# Side-chain replacements in a minibinder for thiamine-phosphate pyrophosphorylase

The target was thiamine-phosphate pyrophosphorylase from Alphaproteobacteria.

Target sequence: MKLDPFYLIVDNADWVERLVPLGIKLIQLRMKNKNIEIINHHIKRAKNICDKFGAQLVINDYWKIAIDEKCDFIHLGQEDLCNADIPAIRKNGIKFGLSTHDEHELDISMSVSPEYIALGPIYPTILKK

Starting binder: MEFYVDDEEIKKLKKELKEVFKEGDDDEFAQALAKFKNSMKPDKRYVVDFESDKDGLKITITSEKLDQ

Predicted structure:
């Protein structure tokens, strides 16, 4: 699987609905500190438009909703990874990427074979040129 | 030891996007982002993260060269 090199992260479905028709191919919906019903509604809207235009939607954090709404890609931080049912996610055909911030988190992330690992904040030591 | 993200192009782009956000509407901002995507360098990957709050637009743009 090859991800578009332009990865856009937004905090609501209104932005997804505006941007995907304009040619955005890879977009993460990252909603924090919202009522779960509001998040579910935004995920439904985002999935609908991404399916229509063939864009890759990535759901941040909410892997249970991703299963229910038949999304196929999620992103997890380390805390969420610790609480996630990885076998269930894989059984439902959901790919995932992970955030890491140090070598310990990188080792943990490598052990579960994610689709990608994001190194954030970006460290100079790994990308020294 | 500064080698990863000291990119004047990114700093200029962030300034332009913040100005469009301040002076335009959401549709104009979305078009500016789409324009950026269409002008991106083919040997780079970009991660763009934005949100707005009472203090204005917070935007992070990370770029890195795709290795060959």
């Amino acid at each position: 699987m090859k991800l578009d090199p332009f990865y856009l992260i937004v905090d609501n479905a209104d932005w997804v609905e505006r941007l995907v028709p304009l040619g955005i191919k890879l977009i993460q919906l990252r909603m924090k500190n919202k009522n779960i019903e509001i998040i579910n509604h935004h995920i439904k809207r985002a999935k609908n438009i991404c399916d229509k235009f063939g864009a890759q939607l990535v759901i941040n954090d909410y892997w249970k909703i991703a299963i229910d709404e038949k999304c196929d890609f999620i992103h997890l931080g380390q805390e969420d990874l610790c609480n996630a049912d990885i076998p269930a996610i894989r059984k439902n055909g959901i790919k995932f990427g992970l955030s890491t911030h140090d070598e310990h988190e990188l080792d943990i992330s490598m052990s579960v074979s994610p689709e990608y690992i994001a190194l954030g904040p970006i460290y100079p030591t790994i990308l020294k040129k | 030891m500064e080698f990863y993200v000291d990119d004047e192009e990114i700093k200029k782009l962030k300034k332009e996007l913040k100005e469009v956000f301040k002076e335009g509407d959401d549709d104009e901002f979305a078009q500016a982002l789409a324009k950026f995507k269409n002008s991106m360098k083919p040997d780079k990957r970009y991660v763009v993260d934005f949100e707005s709050d009472k203090d204005g637009l917070k935007i992070t743009i990370t770029s890195e060269k795709l290795d060959q």

Every structure here was predicted, and every effect reflects a computed assessment of the interface rather than a measurement.

## Design 1: Ala30Leu + Phe50Tyr

In the starting binder, the first parent sequence, Ala30 on helix 2 touched target Leu19. Phe50 on strand 1 lay against target Leu8, Val10, Trp15 and Leu19.

Predicted affinity fell. The binder moved, Leu30 met target Leu22 instead, and Tyr50 hydrogen-bonded to target Trp15. The added bulk may have displaced helix 2, whose Asp27 lost its salt bridge to target Arg18.

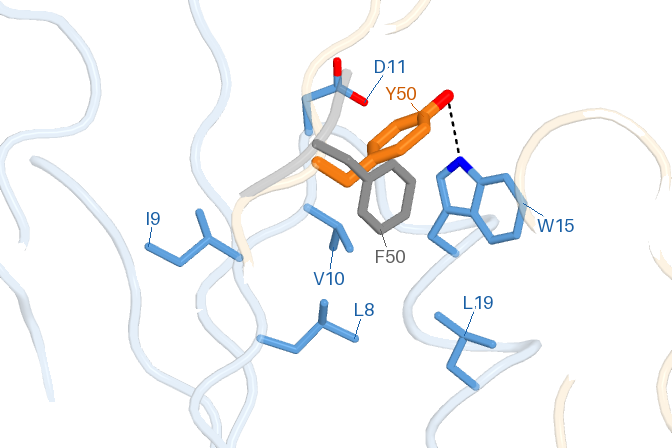
Phe50Tyr, with the old side chain gray, the new one orange, and target residues including Leu8, Trp15 and Leu19 blue. Throughout, dashed lines are the polar contacts of just the one model drawn; the description keeps to bonds found in a majority of the models.

## Design 2: Phe29Trp + Arg45Trp

Phe29 on the binder's helix 2 rested against target Trp15, and Arg45 on strand 1 against target Pro5.

The pair was expected to reduce affinity. Trp29 added target Leu19, and Trp45 reached target Leu3, Tyr7 and Tyr116. However, the binder settled differently and its Asp26 and Asp27 lost contacts with target Arg18, which perhaps outweighed the gains.

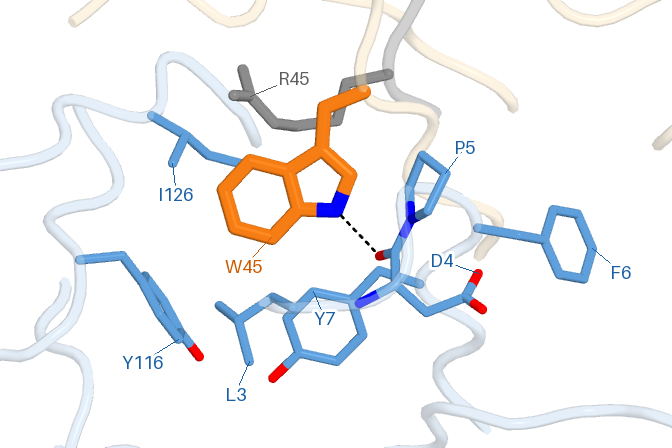
Arg45Trp with target Leu3, Pro5, Tyr7 and Tyr116.

## Design 3: Phe21His + Glu51Gln

Binder Phe21 on helix 1 only grazed target Trp15, while Glu51 on strand 1 sat near the like charge of target Asp11.

These replacements lowered predicted affinity. His21 found no consistent partner, and Gln51 merely brushed target Asp11 and Arg30. Any relief of repulsion was apparently insufficient, and the contacts offered no clear explanation.

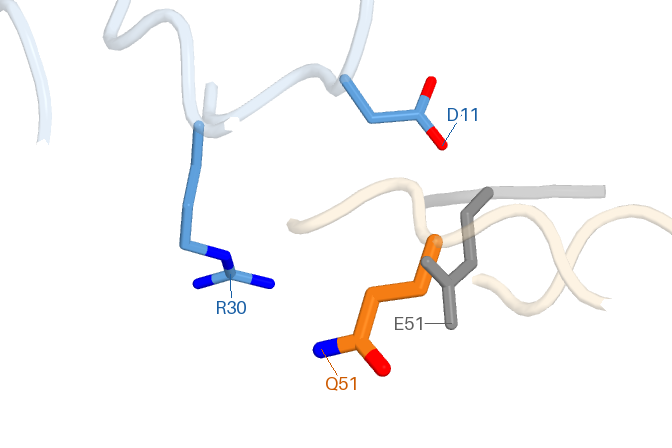
Glu51Gln with target Asp11 and Arg30.

## Design 4: Val48Leu + Phe50Trp

Both positions lay where the binder's strand 1 paired with the target's backbone. Val48 touched target Phe6 and Leu8, and Phe50 occupied the hydrophobic patch around target Trp15.

Predicted affinity fell sharply. Leu48 lost target Leu8, while Trp50 kept the patch but lost the backbone hydrogen bond to target Ile9. The larger side chains probably crowded the paired strands.

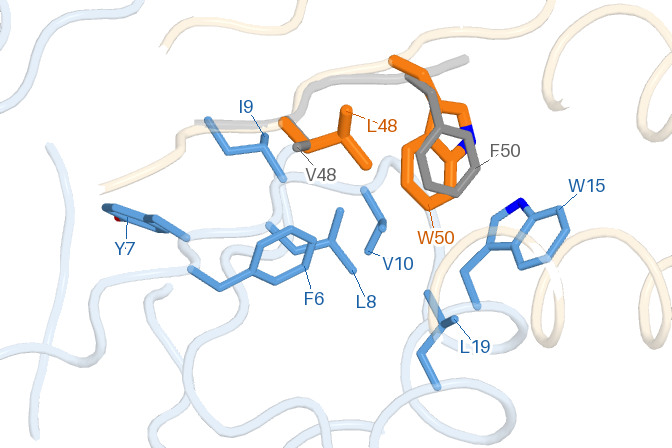
Val48Leu + Phe50Trp with target Phe6, Leu8, Ile9 and Trp15.

## Design 5: Phe21Tyr + Lys37Asp

Binder Phe21 had only its glancing contact with target Trp15, whereas Lys37 on helix 2 lay across target Phe6, Gly23 and Ile24.

The result was a fall in predicted affinity. In a rearranged complex, Tyr21 reached target Leu127, Lys128 and Lys129. Asp37 sat near target Asp4, so the charge reversal plausibly introduced repulsion.

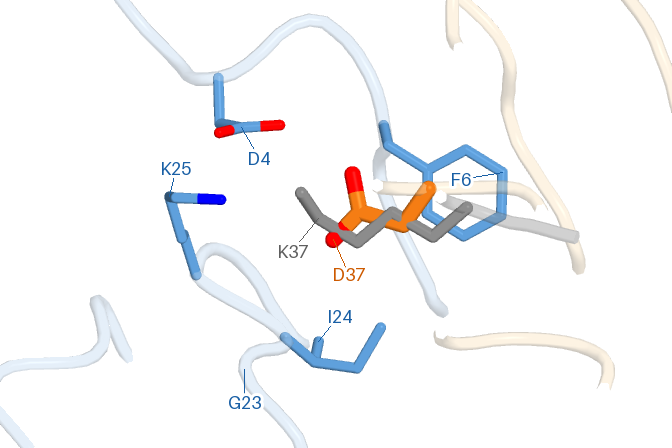
Lys37Asp with target Asp4, Phe6, Gly23 and Ile24.

## Design 6: Phe36Asp + Tyr46Glu

The binder's Phe36 on helix 2 and Tyr46 on strand 1 both contacted target Phe6. Tyr46 also made backbone hydrogen bonds to target Pro5 and Tyr7.

Predicted affinity dropped steeply. The binder could not be placed reliably, leaving its new contacts unknown. Carboxylates are costly to bury and were probably poor substitutes for rings beside target Phe6.

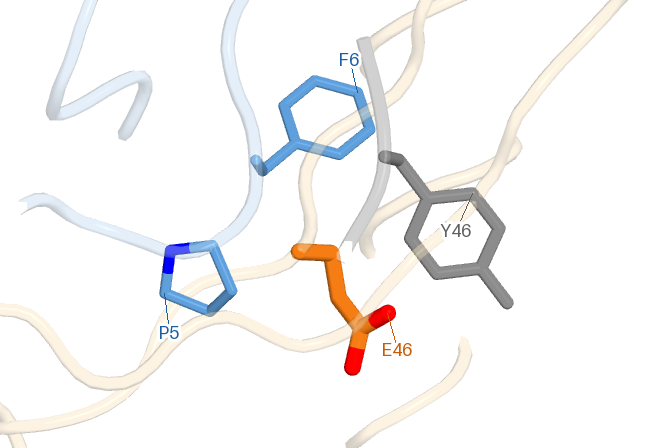
Tyr46Glu, superimposed on the parent sequence's pose, with target Pro5 and Phe6.

## Design 7: Ala34Ile + Ser52Glu

Ala34 on the binder's helix 2 touched target Leu22, and Ser52 on strand 1 had no regular partner.

Predicted affinity rose, and this design became the parent sequence. Ile34 spanned target Leu22 and Ile24, Glu52 just skimmed target Asp11, and binder Met1 gained target Leu119. Isoleucine may have filled hydrophobic space that alanine left open, although neither replacement was tested alone.

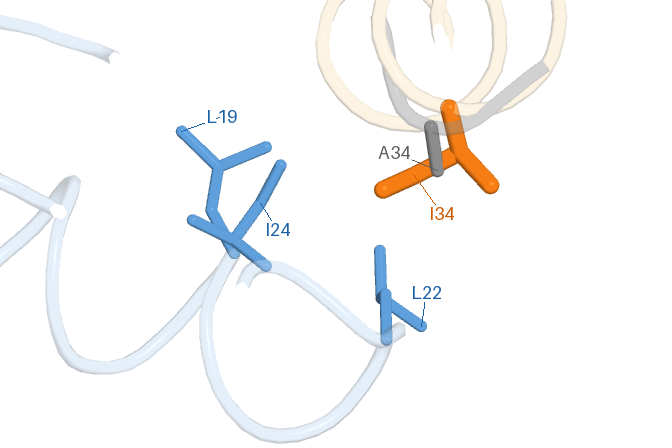
Ala34Ile with target Leu19, Leu22 and Ile24.

## Design 8: Asp27Arg + Tyr46Phe

Binder Asp27 formed a salt bridge with target Arg18, while Tyr46 joined the strand pairing and leaned on target Phe6.

This design was expected to reduce affinity greatly. The binder shifted and Arg27 made no lasting contact, but Phe46 preserved the tyrosine's interactions. Losing the salt bridge seemed the likelier cause, though the missing hydroxyl could not be excluded.

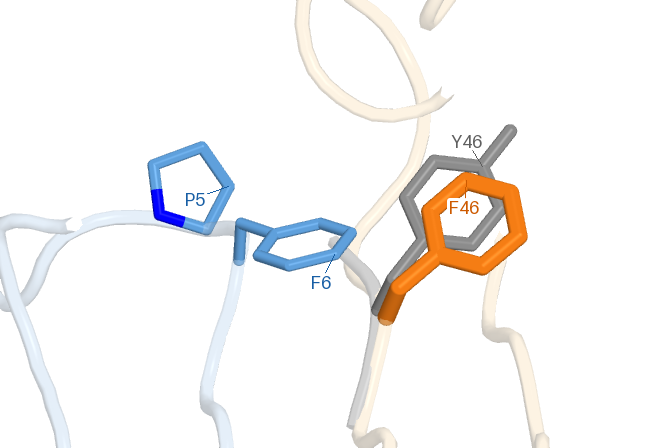
Tyr46Phe with target Pro5 and Phe6.

## Design 9: Phe3His + Met40Trp

In the parent sequence's loops, Phe3 contacted target Tyr123, and Met40 lay over target Pro5 and Phe6.

Predicted affinity declined. His3 no longer held the target, and Trp40 kept only Pro5. A more polar ring at position 3 and a bulky, rigid one at 40 may each have cost hydrophobic contact.

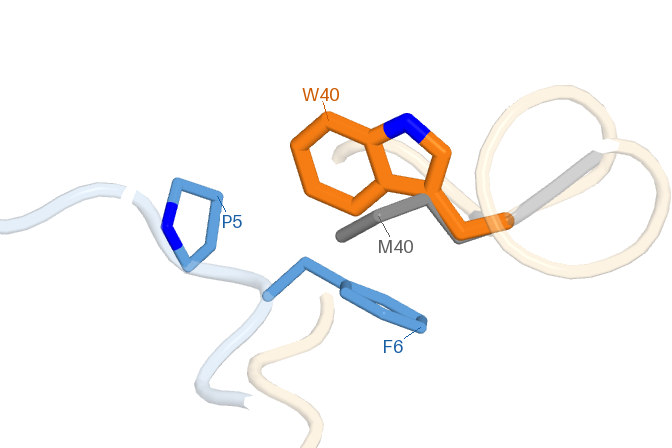
Met40Trp with target Pro5 and Phe6.

## Design 10: Phe3Trp + Arg45Val

Binder Phe3 sat against target Tyr123. In this parent sequence, Arg45 touched target Pro5 and Ile126 and hydrogen-bonded to the latter's backbone.

Together the replacements lowered predicted affinity. Trp3 added target Pro124, but Val45 retained only target Pro5. Valine, short and unable to make a side-chain hydrogen bond, perhaps gave up more than the larger ring supplied.

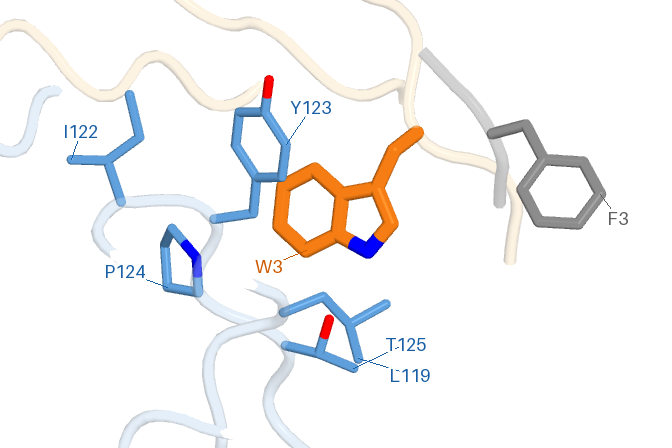
Phe3Trp with target Leu119, Tyr123 and Pro124.

## Design 11: Asp27Glu + Lys37Trp

On the binder's helix 2, Asp27 paired with target Arg18, and Lys37 ran along target Phe6 and Ile24.

A loss of affinity was predicted. Glu27 kept the salt bridge and Trp37 added target Gly23 and Lys25, while binder Ala30 lost target Leu19. The indole may have disturbed the helix's seating, or the lysine's charge may have mattered.

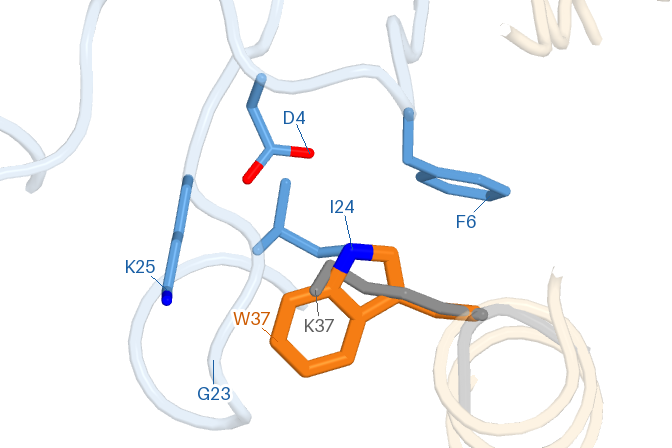
Lys37Trp with target Phe6, Gly23, Ile24 and Lys25.

## Design 12: Asp26Met + Lys37Tyr

Binder Asp26 on helix 2 touched target Trp15 and formed a salt bridge with Arg18. Lys37 contacted target Phe6 and Ile24.

Predicted affinity fell below that of the parent sequence. Met26 kept both neighbours without the salt bridge, and Tyr37 hydrogen-bonded to target Asp4 but left Ile24. Each replacement removed a charge complementary to the nearby target surface, a plausible reason for the fall.

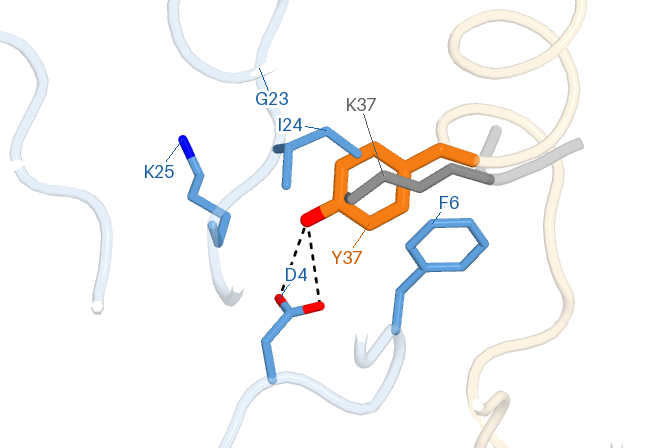
Lys37Tyr with target Asp4, Phe6 and Ile24.

## Design 13: Asp49Asn + Glu64Asp

Asp49 on the binder's strand 1 touched target Ile9 and formed a salt bridge with target Arg30. Glu64 on strand 2 hydrogen-bonded to target Thr125 and the Ile126 backbone.

Predicted affinity was essentially unchanged, and the parent sequence stayed. Asn49 kept Ile9 but lost the salt bridge, and Asp64 scarcely reached Thr125. These polar interactions apparently contributed little on balance.

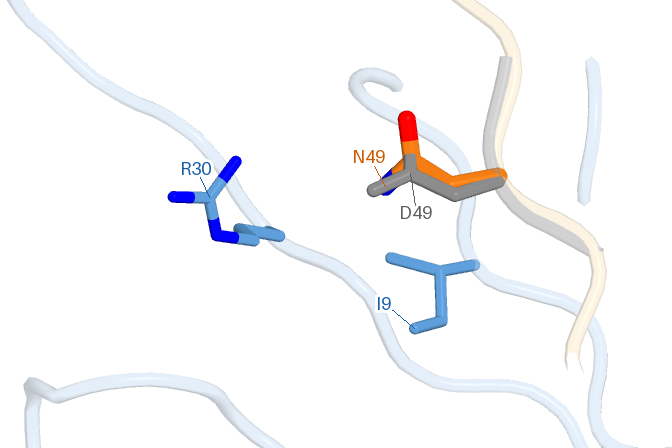
Asp49Asn with target Ile9 and Arg30.

## Design 14: Leu33Ile + Lys44Ile

Binder Leu33 on helix 2 met target Leu19, while Lys44 on strand 1 lightly brushed target Pro5.

Predicted affinity held about level, so neither replacement was kept. Ile33 added target Phe6, and Ile44 remained as peripheral as the lysine. A conservative exchange and a change at the rim presumably left the fit much as before.

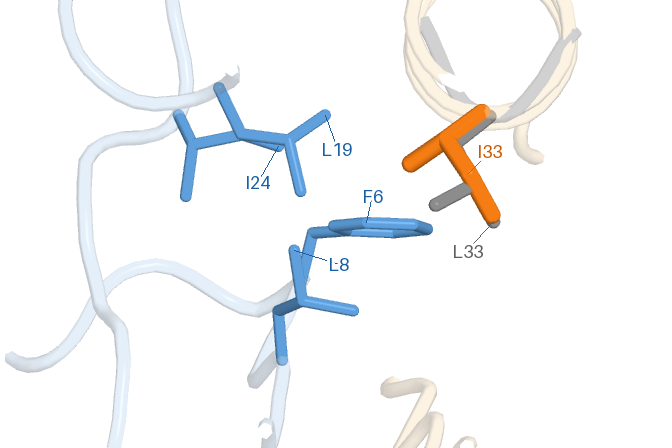
Leu33Ile with target Phe6, Leu8, Leu19 and Ile24.

## Design 15: Phe21Met + Glu64Tyr

Binder Phe21 lay at the fringe of target Trp15, and Glu64 hydrogen-bonded to target Thr125 and Ile126.

A large fall in predicted affinity followed. Met21 had no persistent partner, while Tyr64 moved onto target Ile122, Tyr123 and Pro124. Design 13 had tolerated losing the glutamate's hydrogen bonds, so the tyrosine's bulk or the removal of Phe21 was the likelier cause.

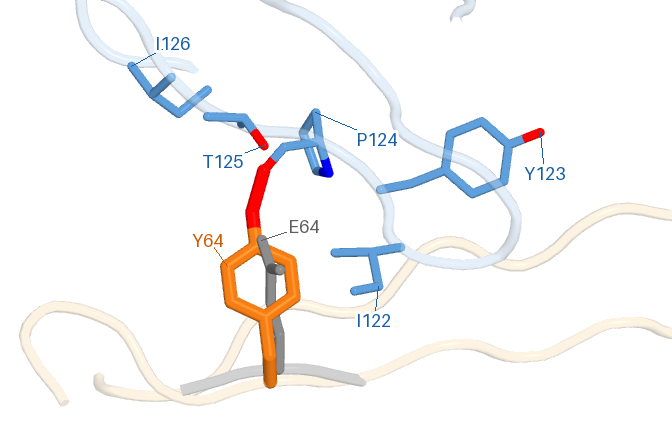
Glu64Tyr with target Ile122 through Ile126.

## Design 16: Ser39Asn + Phe50Met

Ser39 on the binder's helix 2 made no consistent contact, whereas Phe50 lay against target Leu8, Val10, Trp15 and Leu19.

This pair was expected to enhance affinity and was carried forward. Asn39 remained unengaged, and Met50 kept only target Trp15 and the backbone bond to Ile9. The binder repositioned, bringing its Lys14 to target Thr125 and its Phe21 to target Leu127. A slimmer, flexible residue at 50 may have permitted this, though its effect was not isolated.

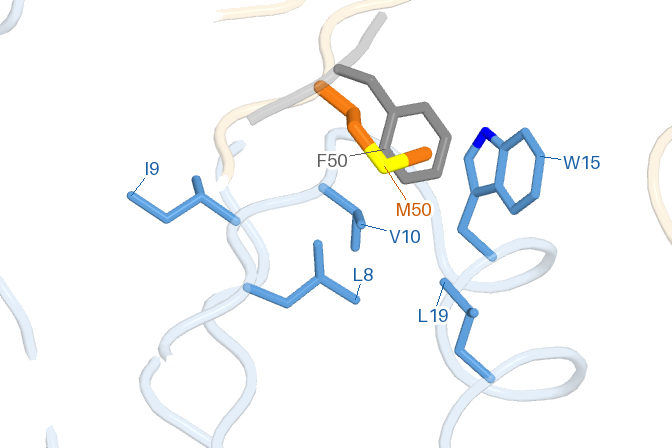
Phe50Met with target Leu8, Ile9, Trp15 and Leu19.

## What the predictions favored

The best design overall carried Ala34Ile + Ser39Asn + Phe50Met + Ser52Glu.

Final binder: MEFYVDDEEIKKLKKELKEVFKEGDDDEFAQALIKFKNNMKPDKRYVVDMEEDKDGLKITITSEKLDQ

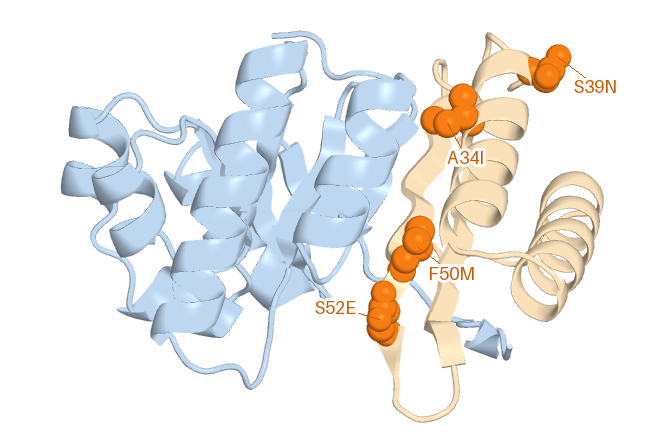
The final complex, with the target pale blue, the binder pale orange, and side chains that differ from the start as orange spheres.

The predictions favored a binder that paired backbones with the target: Tyr46, Val48 and Met50 along target Pro5 to Ile9 and, in the final model, Leu57 and Ile59 along target Thr125 to Leu127. Binder Glu52 ended up hydrogen-bonded to target Asp11, Asn12 and Trp15.

Because replacements came in pairs, the side-chain preferences remained inferences. Hydrophobic residues of moderate size fared best: isoleucine at binder position 34 against target Leu22 and Ile24, valine at 48, and methionine at 40 and 50. The models also favored keeping binder Phe36 and Tyr46 around target Phe6, acids at 26 and 27 facing target Arg18, and the binder's Phe21, Lys37 and Arg45.

They argued against acids beside target Phe6 or Asp4, a positive charge facing target Arg18, and larger aromatic residues at binder positions 37, 40, 45 and 50, even where those rings added contacts.